# Tuning a helical minibinder against a Pedobacter antarcticus protein

The starting design is an 87-residue, three-helix minibinder that sits against the strands of a peptidase M23 domain-containing protein from Pedobacter antarcticus. All structures and binding outcomes here are computed predictions, not measurements.

Target sequence: MVMIVQYPHTLKFDSASGATTEIDENGDTVIIPGVTTTVEVQCRFEPNSKGQFLISNDGLQLYYAWKVYMPLGEVKLQSGMVITGFQNQDVIAFGTVQRFSEGQLNSTAWL

Starting binder: SREEALARVEELLSAMESYVRELLEMVERGEVDRSRFNELVLRYVSAMRELRRKKVELRRMPRGSRYIDRYADAVLRALEILLEQAQ

Predicted complex (target, then binder):
């Protein structure tokens, strides 16, 4: 019997929470630093071997290098987040999230 | 100008991502040392995150702020430094 690991990889990204923007006494915008934490999620990276692309909300064709599957509800990724993918300690994937979608059984991101 | 700085940040972010993906392909072919690649990615992730932060700050500055031109110039200067480090 062949064992198939559904989520053999790890994605990592930095989540900044608590960061705020304030206006100082002179009317200038200042950034108040928050807490940055590294989030790790079990996942599966699949390369875009067929050269497919997404259609953006603007109707443009967007190339993606990776499709990523992860457990439903573990994390909600946003467009523009920088994702590093690992197998053990090795970087095996890298990109910026272009789309994130929640299905019935898993969540999917395209990089 | 603000528009110029924003456009340059977008170009650099795209170029950095493409370069890392090329290096990953070379690592998979055994042409680049994996340990060095892993270390390079960490530096690129940090730089890309800082660039995105600067982009958000620049975009959110109010119209008429007396600091917009100076901040846009500072962003362009930071981009030149990051380009030198990426080589």
């Amino acid at each position: 019997m062949v064992m198939i690991v559904q989520y053999p990889h790890t994605l990592k990204f930095d989540s900044a929470s608590g960061a705020t923007t304030e206006i100082d006494e002179n009317g200038d915008t200042v950034i108040i630093p928050g807490v940055t934490t590294t989030v790790e999620v079990q996942c599966r990276f699949e390369p875009n071997s067929k050269g497919q692309f997404l259609i953006s909300n603007d109707g443009l064709q967007l190339y993606y290098a990776w499709k990523v599957y992860m457990p439903l509800g573990e994390v909600k990724l946003q467009s523009g987040m920088v994702i590093t993918g690992f197998q053990n300690q090795d970087v095996i994937a890298f990109g910026t999230v272009q789309r994130f979608s929640e299905g019935q059984l898993n969540s999917t991101a395209w990089l | 100008s603000r528009e110029e700085a924003l456009a340059r940040v977008e170009e650099l972010l795209s170029a950095m991502e493409s370069y890392v993906r090329e290096l990953l392909e070379m690592v998979e072919r055994g042409e680049v040392d994996r340990s060095r690649f892993n270390e390079l990615v960490l530096r690129y992730v940090s730089a890309m995150r800082e660039l995105r932060r600067k982009k958000v700050e620049l975009r959110r500055m109010p119209r008429g702020s007396r600091y917009i031109d100076r901040y846009a110039d500072a962003v362009l200067r930071a981009l030149e430094i990051l380009l030198e480090q990426a080589q």

Binder Val20, Val41, Val45 and Met48 gather around target Phe94, while binder Leu24 and Phe37 cover the adjoining target stretch, Val91 to Ala93. Binder Glu17, Arg21, Arg34 and Asn38 hydrogen-bond to the backbone along this strand. Binder Arg49 and Arg66 form salt bridges with target Asp14 and Asp28, respectively.

Each variant is built on the best design so far, called the baseline, and compared with it. Mutations always refer to the binder.

## 1. p.Glu17Lys

Per the model, p.Glu17Lys probably lowers affinity. In helix 1, Glu17 lies against target Phe94, Gly95 and Thr96 and hydrogen-bonds to the last. Lysine's side chain cannot accept hydrogen bonds, a possible cause, though the variant cannot be placed reliably. Glu17 stays.

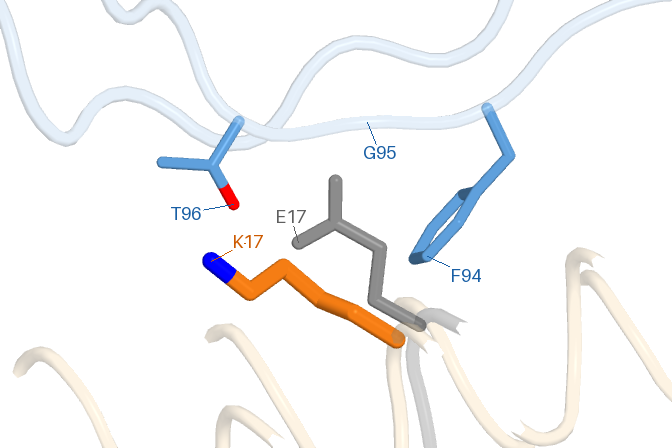
p.Glu17Lys beside target Phe94, Gly95 and Thr96, with the old side chain gray, the new one orange and target residues blue. Throughout, dashed lines are the polar contacts of just the one model drawn; a bond that most other predictions lack is treated as absent in the text.

## 2. p.Val45Ala

Carrying p.Val45Ala, the binder is predicted to bind better than the baseline. This helix 2 position touches target Phe94 both before and after, so the smaller side chain may simply fit a tight space more comfortably. Ala45 joins the baseline.

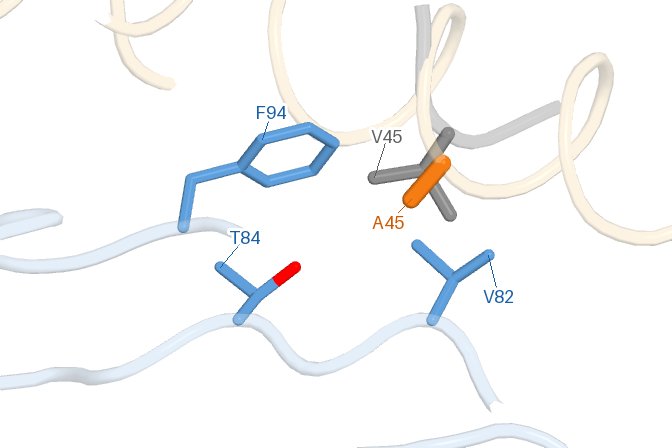
p.Val45Ala with target Val82, Thr84 and Phe94.

## 3. p.Ala45Lys, p.Met48Phe and p.Arg53Lys

For the variant combining p.Ala45Lys, p.Met48Phe and p.Arg53Lys, predicted affinity is far below the baseline's. Along helix 2, Ala45 touches target Phe94, Met48 touches target Val82 and Phe94, and Arg53 has no stable partner. No trustworthy pose emerges for the variant. Bulk and charge in a hydrophobic patch are plausible causes, but no single mutation can be blamed. All three are dropped.

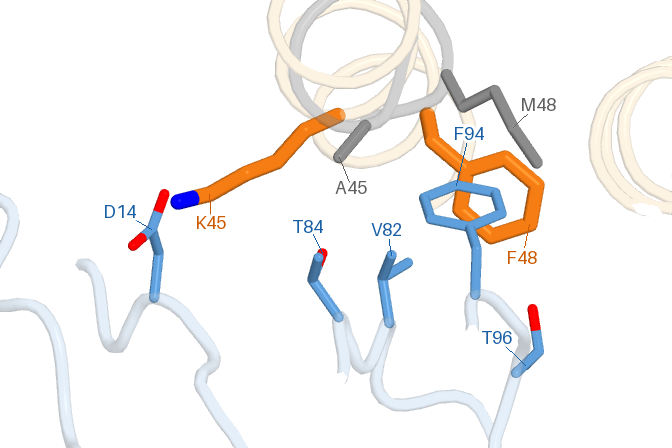
p.Met48Phe and p.Ala45Lys near target Val82, Thr84 and Phe94.

## 4. p.Leu24Ile

The model suggests that p.Leu24Ile weakens binding. This helix 1 position exchanges target Ile92 for Trp66 and Ala93, and binder Arg21 loses its hydrogen bond to the target Phe94 backbone. Isoleucine branches closer to the main chain, which may disturb the fit. Leu24 stays.

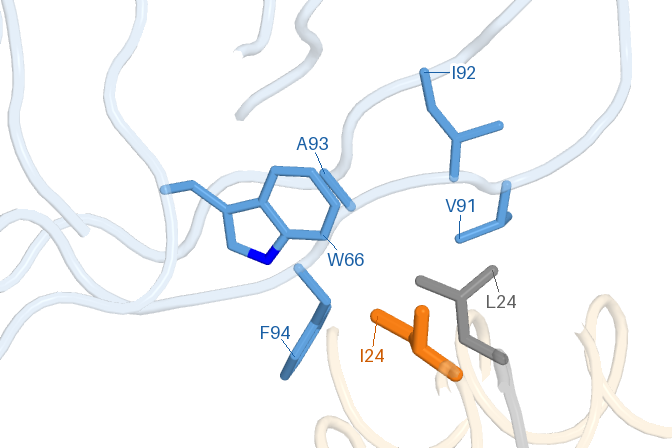
p.Leu24Ile among target Trp66, Ile92, Ala93 and Phe94.

## 5. p.Leu24Val

With p.Leu24Val, the binder is expected to bind far worse than the baseline. Leu24 rests on target Ile92, whereas valine's placement is uncertain. Valine branches like isoleucine but is shorter, so it may combine awkward shape with insufficient reach. The baseline holds.

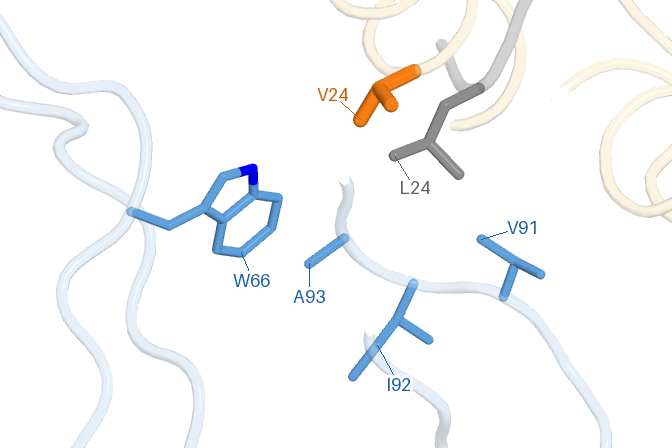
p.Leu24Val with target Trp66, Val91, Ile92 and Ala93.

## 6. p.Arg49Ser

Variant p.Arg49Ser has higher computed affinity than the baseline. This helix 2 position gives up its salt bridge with target Asp14 but still touches it. Binder Arg52 gains a hydrogen bond to the target Ser79 backbone and contact with target Met81, suggesting that better seating can outweigh a salt bridge. Ser49 is carried forward.

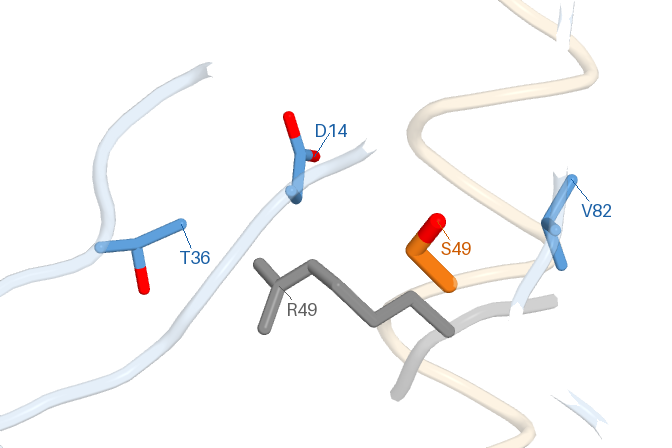
p.Arg49Ser near target Asp14, Thr36 and Val82.

## 7. p.Tyr67Lys

According to the model, p.Tyr67Lys probably leaves affinity about the same. In helix 3, Tyr67 leans on target Val30, while lysine finds no lasting partner, so that contact seems to add little. Tyr67 remains.

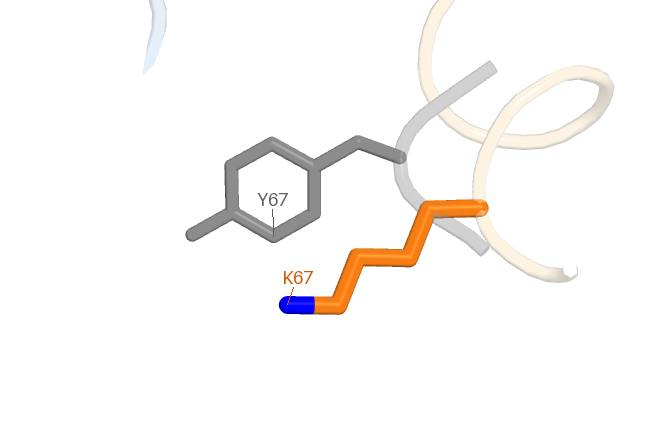
p.Tyr67Lys, with the old binder overlaid on the new pose and no target residue near enough to draw.

## 8. p.Arg34His, p.Asn38Tyr and p.Arg66Asn

Carrying p.Arg34His, p.Asn38Tyr and p.Arg66Asn, the binder is predicted to bind worse. In helix 2, His34 still touches target Asp90 and Tyr38 reaches target Phe86, but both positions lose their hydrogen bonds to the target Val91 backbone. In helix 3, position 66 loses its links to target Asn26 and Asp28. The missing polar bonds may explain the decline, though their effects cannot be separated. None of the mutations is kept.

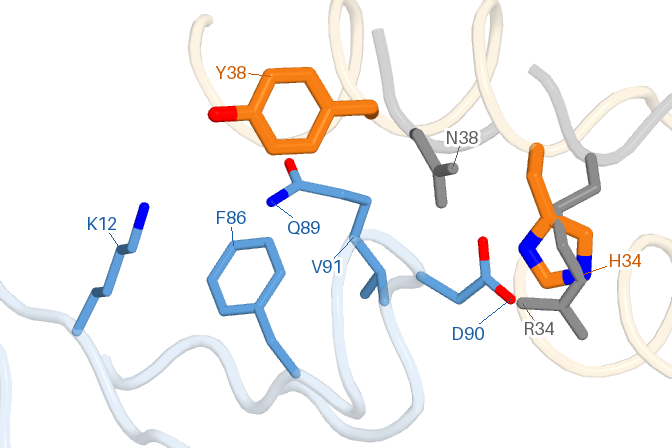
p.Asn38Tyr and p.Arg34His near target Phe86, Asp90 and Val91.

## 9. p.Arg21Tyr

For p.Arg21Tyr, modelled affinity is lower than the baseline's. Tyrosine in helix 1 touches target Ala65 instead of hydrogen-bonding to the target Phe94 backbone, and binder Arg52 lets go of target Ser79 and Met81. The new packing apparently fails to compensate, and Arg21 stays.

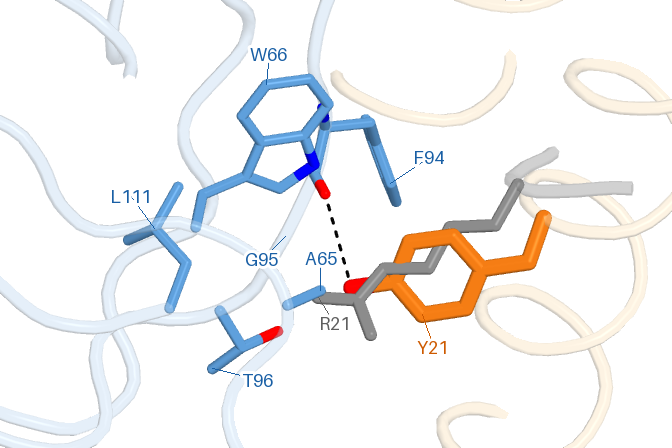
p.Arg21Tyr near target Ala65, Trp66 and Phe94.

## 10. p.Leu24Phe, p.Arg52Gln and p.Lys54Tyr

Per the model, p.Leu24Phe, p.Arg52Gln and p.Lys54Tyr together probably boost affinity. Binder Phe24 keeps target Ile92 and Ala93 and also reaches Phe94. In helix 2, Tyr54 meets target Ile31 where lysine had no regular contact, while Gln52 still touches target Gly80 but lacks arginine's bonds to the backbone. Binder Glu17 also loses its bond to the target Thr96 backbone. Broader aromatic packing may outweigh these losses, but the credit belongs to the set, and all three enter the baseline.

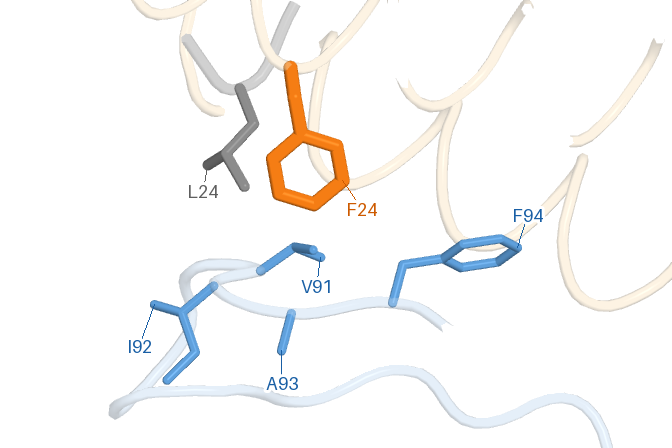
p.Leu24Phe along target Val91 to Phe94, with the old binder overlaid on the new pose.

## 11. p.Met48Trp, p.Met61Thr and p.Ile68Lys

With p.Met48Trp, p.Met61Thr and p.Ile68Lys, the binder is expected to bind far worse. Binder Trp48 adds target Thr96 to its contacts, and Lys68 in helix 3 gains salt bridges with target Asp24 and Asp28. Loop position 61 loses target Thr29 and Ile31. Crowding at 48 or lost loop packing could be responsible, but neither is isolated. The set is discarded.

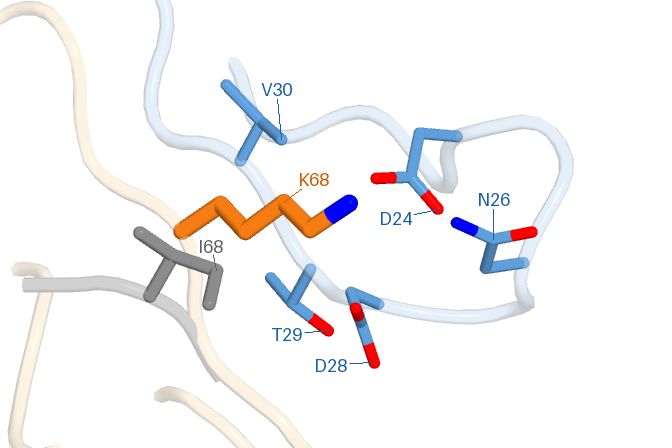
p.Ile68Lys near target Asp24, Asp28 and Thr29.

## 12. p.Ser46Asn

Variant p.Ser46Asn has a predicted affinity similar to the baseline's. Either side chain at this helix 2 position only grazes target Asp14. Elsewhere, gains at target Thr21 and Thr29 may offset losses at target Ala19 and Ile31. Ser46 remains.

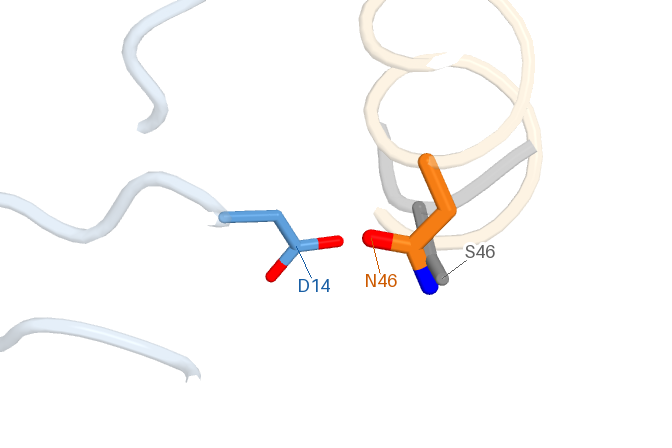
p.Ser46Asn beside target Asp14.

## 13. p.Met16Phe

The model suggests that p.Met16Phe strengthens binding. Neither side chain at this helix 1 position keeps contact with the target, so the effect is presumably indirect, perhaps through packing between helices. Binder Tyr67 and Tyr71 gain target Thr21 and binder Ala74 gains target Thr29, while binder Glu57 and Leu58 lose target Ile31. Phe16 is carried forward.

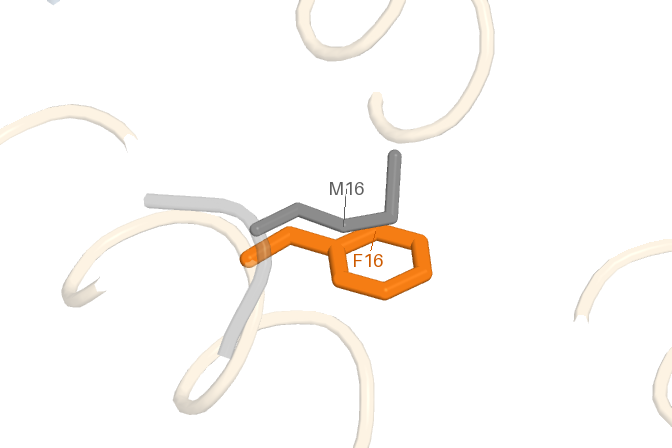
p.Met16Phe, with no target residue near enough to draw.

## 14. p.Val27Arg

Carrying p.Val27Arg, the binder is predicted to bind like the baseline. This helix 1 position has no consistent target partner either way. Binder Arg34 trades its bond to the target Val91 backbone for a salt bridge with target Asp90, apparently an even exchange. Val27 stays.

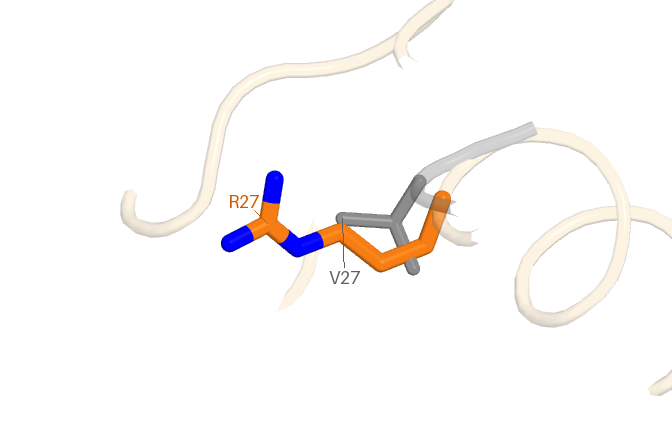
p.Val27Arg, with no target residue within drawing range.

## 15. p.Glu57Phe

For p.Glu57Phe, computed affinity falls below the baseline's. Neither glutamate nor phenylalanine at this helix 2 position now engages the target steadily, so contacts do not explain the decline. Glu57 is retained.

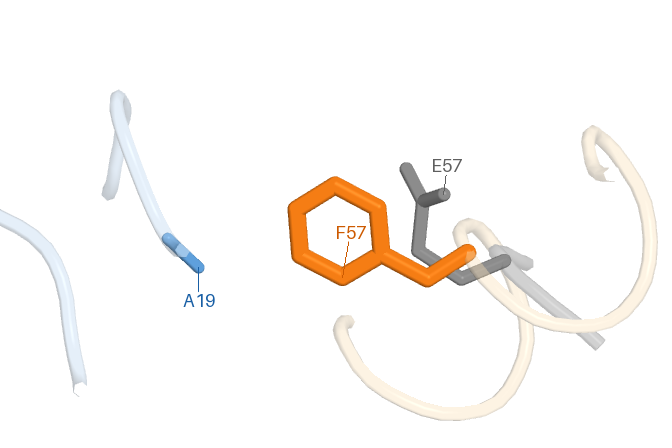
p.Glu57Phe with target Ala19.

## 16. p.Ile68Arg

Per the model, p.Ile68Arg probably makes little difference to affinity. Neither residue holds on to the target from this helix 3 position, and added packing of binder Tyr67 against target Thr21 brings no evident benefit. Ile68 stays.

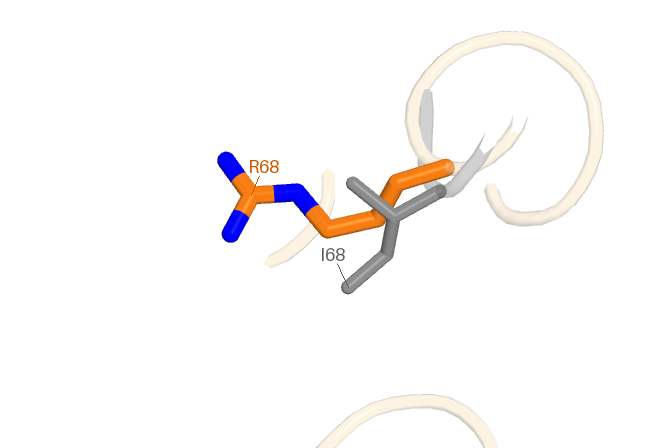
p.Ile68Arg, with no target residue close enough to show.

## 17. p.Ala45Ile

With p.Ala45Ile, the binder is expected to bind far worse than the baseline. Isoleucine keeps target Phe94 and adds Thr84, but binder Leu42 loses that threonine and binder Asn38 stops packing against target Val91. Together with alanine's advantage over valine, this suggests a space too tight for larger side chains. Ala45 remains.

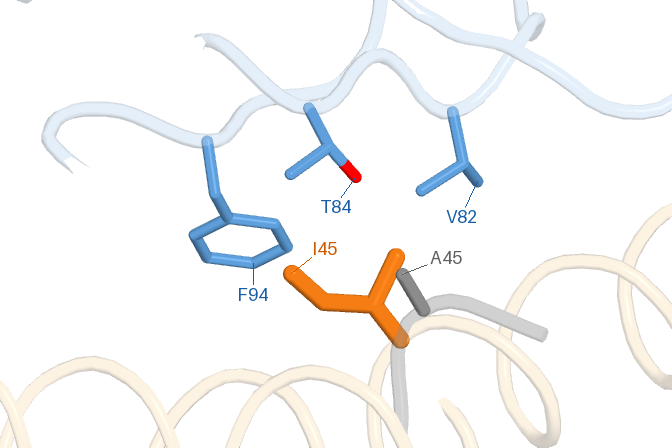
p.Ala45Ile with target Val82, Thr84 and Phe94.

## 18. p.Val75Met

Variant p.Val75Met has lower predicted affinity than the baseline. In helix 3, Val75 just brushes target Ile31, while methionine finds no stable contact. Binder Tyr54 loses target Ile31, and binder Tyr67 and Tyr71 leave target Thr21. The longer side chain may shift this region unfavorably, despite new contacts nearby. Val75 stays.

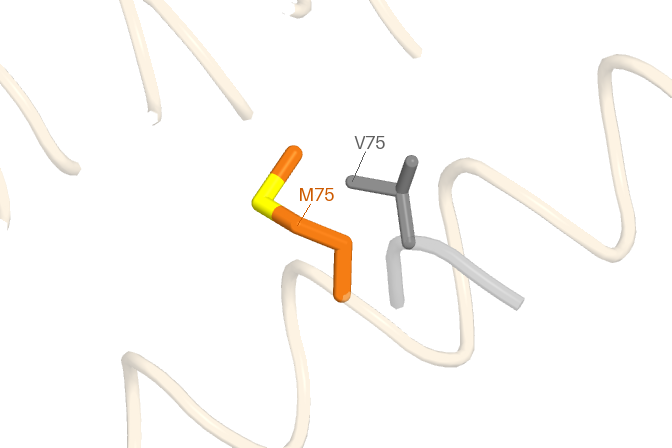
p.Val75Met, with the old binder overlaid on the new pose and no target residue near enough to draw.

## The resulting design

The best design is variant 13, predicted to bind far better than the start, with a confidently modelled interface. It carries p.Met16Phe, p.Leu24Phe, p.Val45Ala, p.Arg49Ser, p.Arg52Gln and p.Lys54Tyr.

Final binder: SREEALARVEELLSAFESYVRELFEMVERGEVDRSRFNELVLRYASAMSELQRYKVELRRMPRGSRYIDRYADAVLRALEILLEQAQ

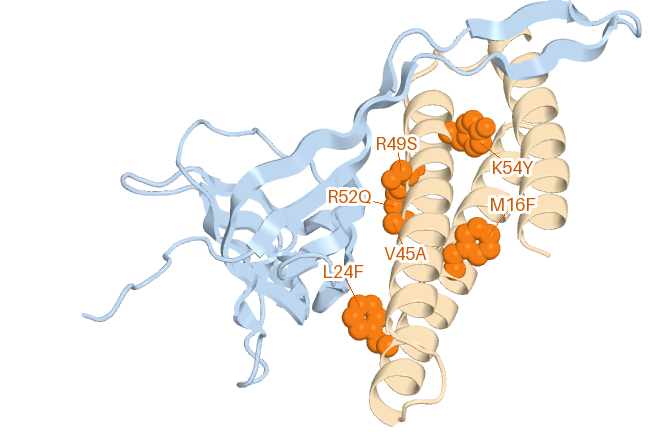
The final complex, with the target pale blue, the binder pale orange and side chains that differ from the start as orange spheres.

## What this target wants

The predictions favor close hydrophobic cover of target Val91 to Phe94, supplied by binder Val20, Phe24, Phe37, Val41, Ala45 and Met48. Position 45 does best with tiny alanine. Position 24 prefers leucine to isoleucine or valine, and takes phenylalanine as part of a favorable trio. Alongside, they favor hydrogen-bond donors that can reach the target backbone: binder Arg21 and, on grouped evidence, Arg34 and Asn38.

Farther along, binder Tyr54, Tyr67, Tyr71 and Ala74 engage target Thr21 and Thr29 to Ile31. Binder Phe16 seems to help indirectly, and serine is preferred to arginine at 49.

The predictions argue against lysine at binder position 17, phenylalanine at 57, methionine at 75 and bulk at 45. Aromatics at 48 are suspect, though tested only in combinations. Overall, a snug fit appears to matter more here than extra salt bridges.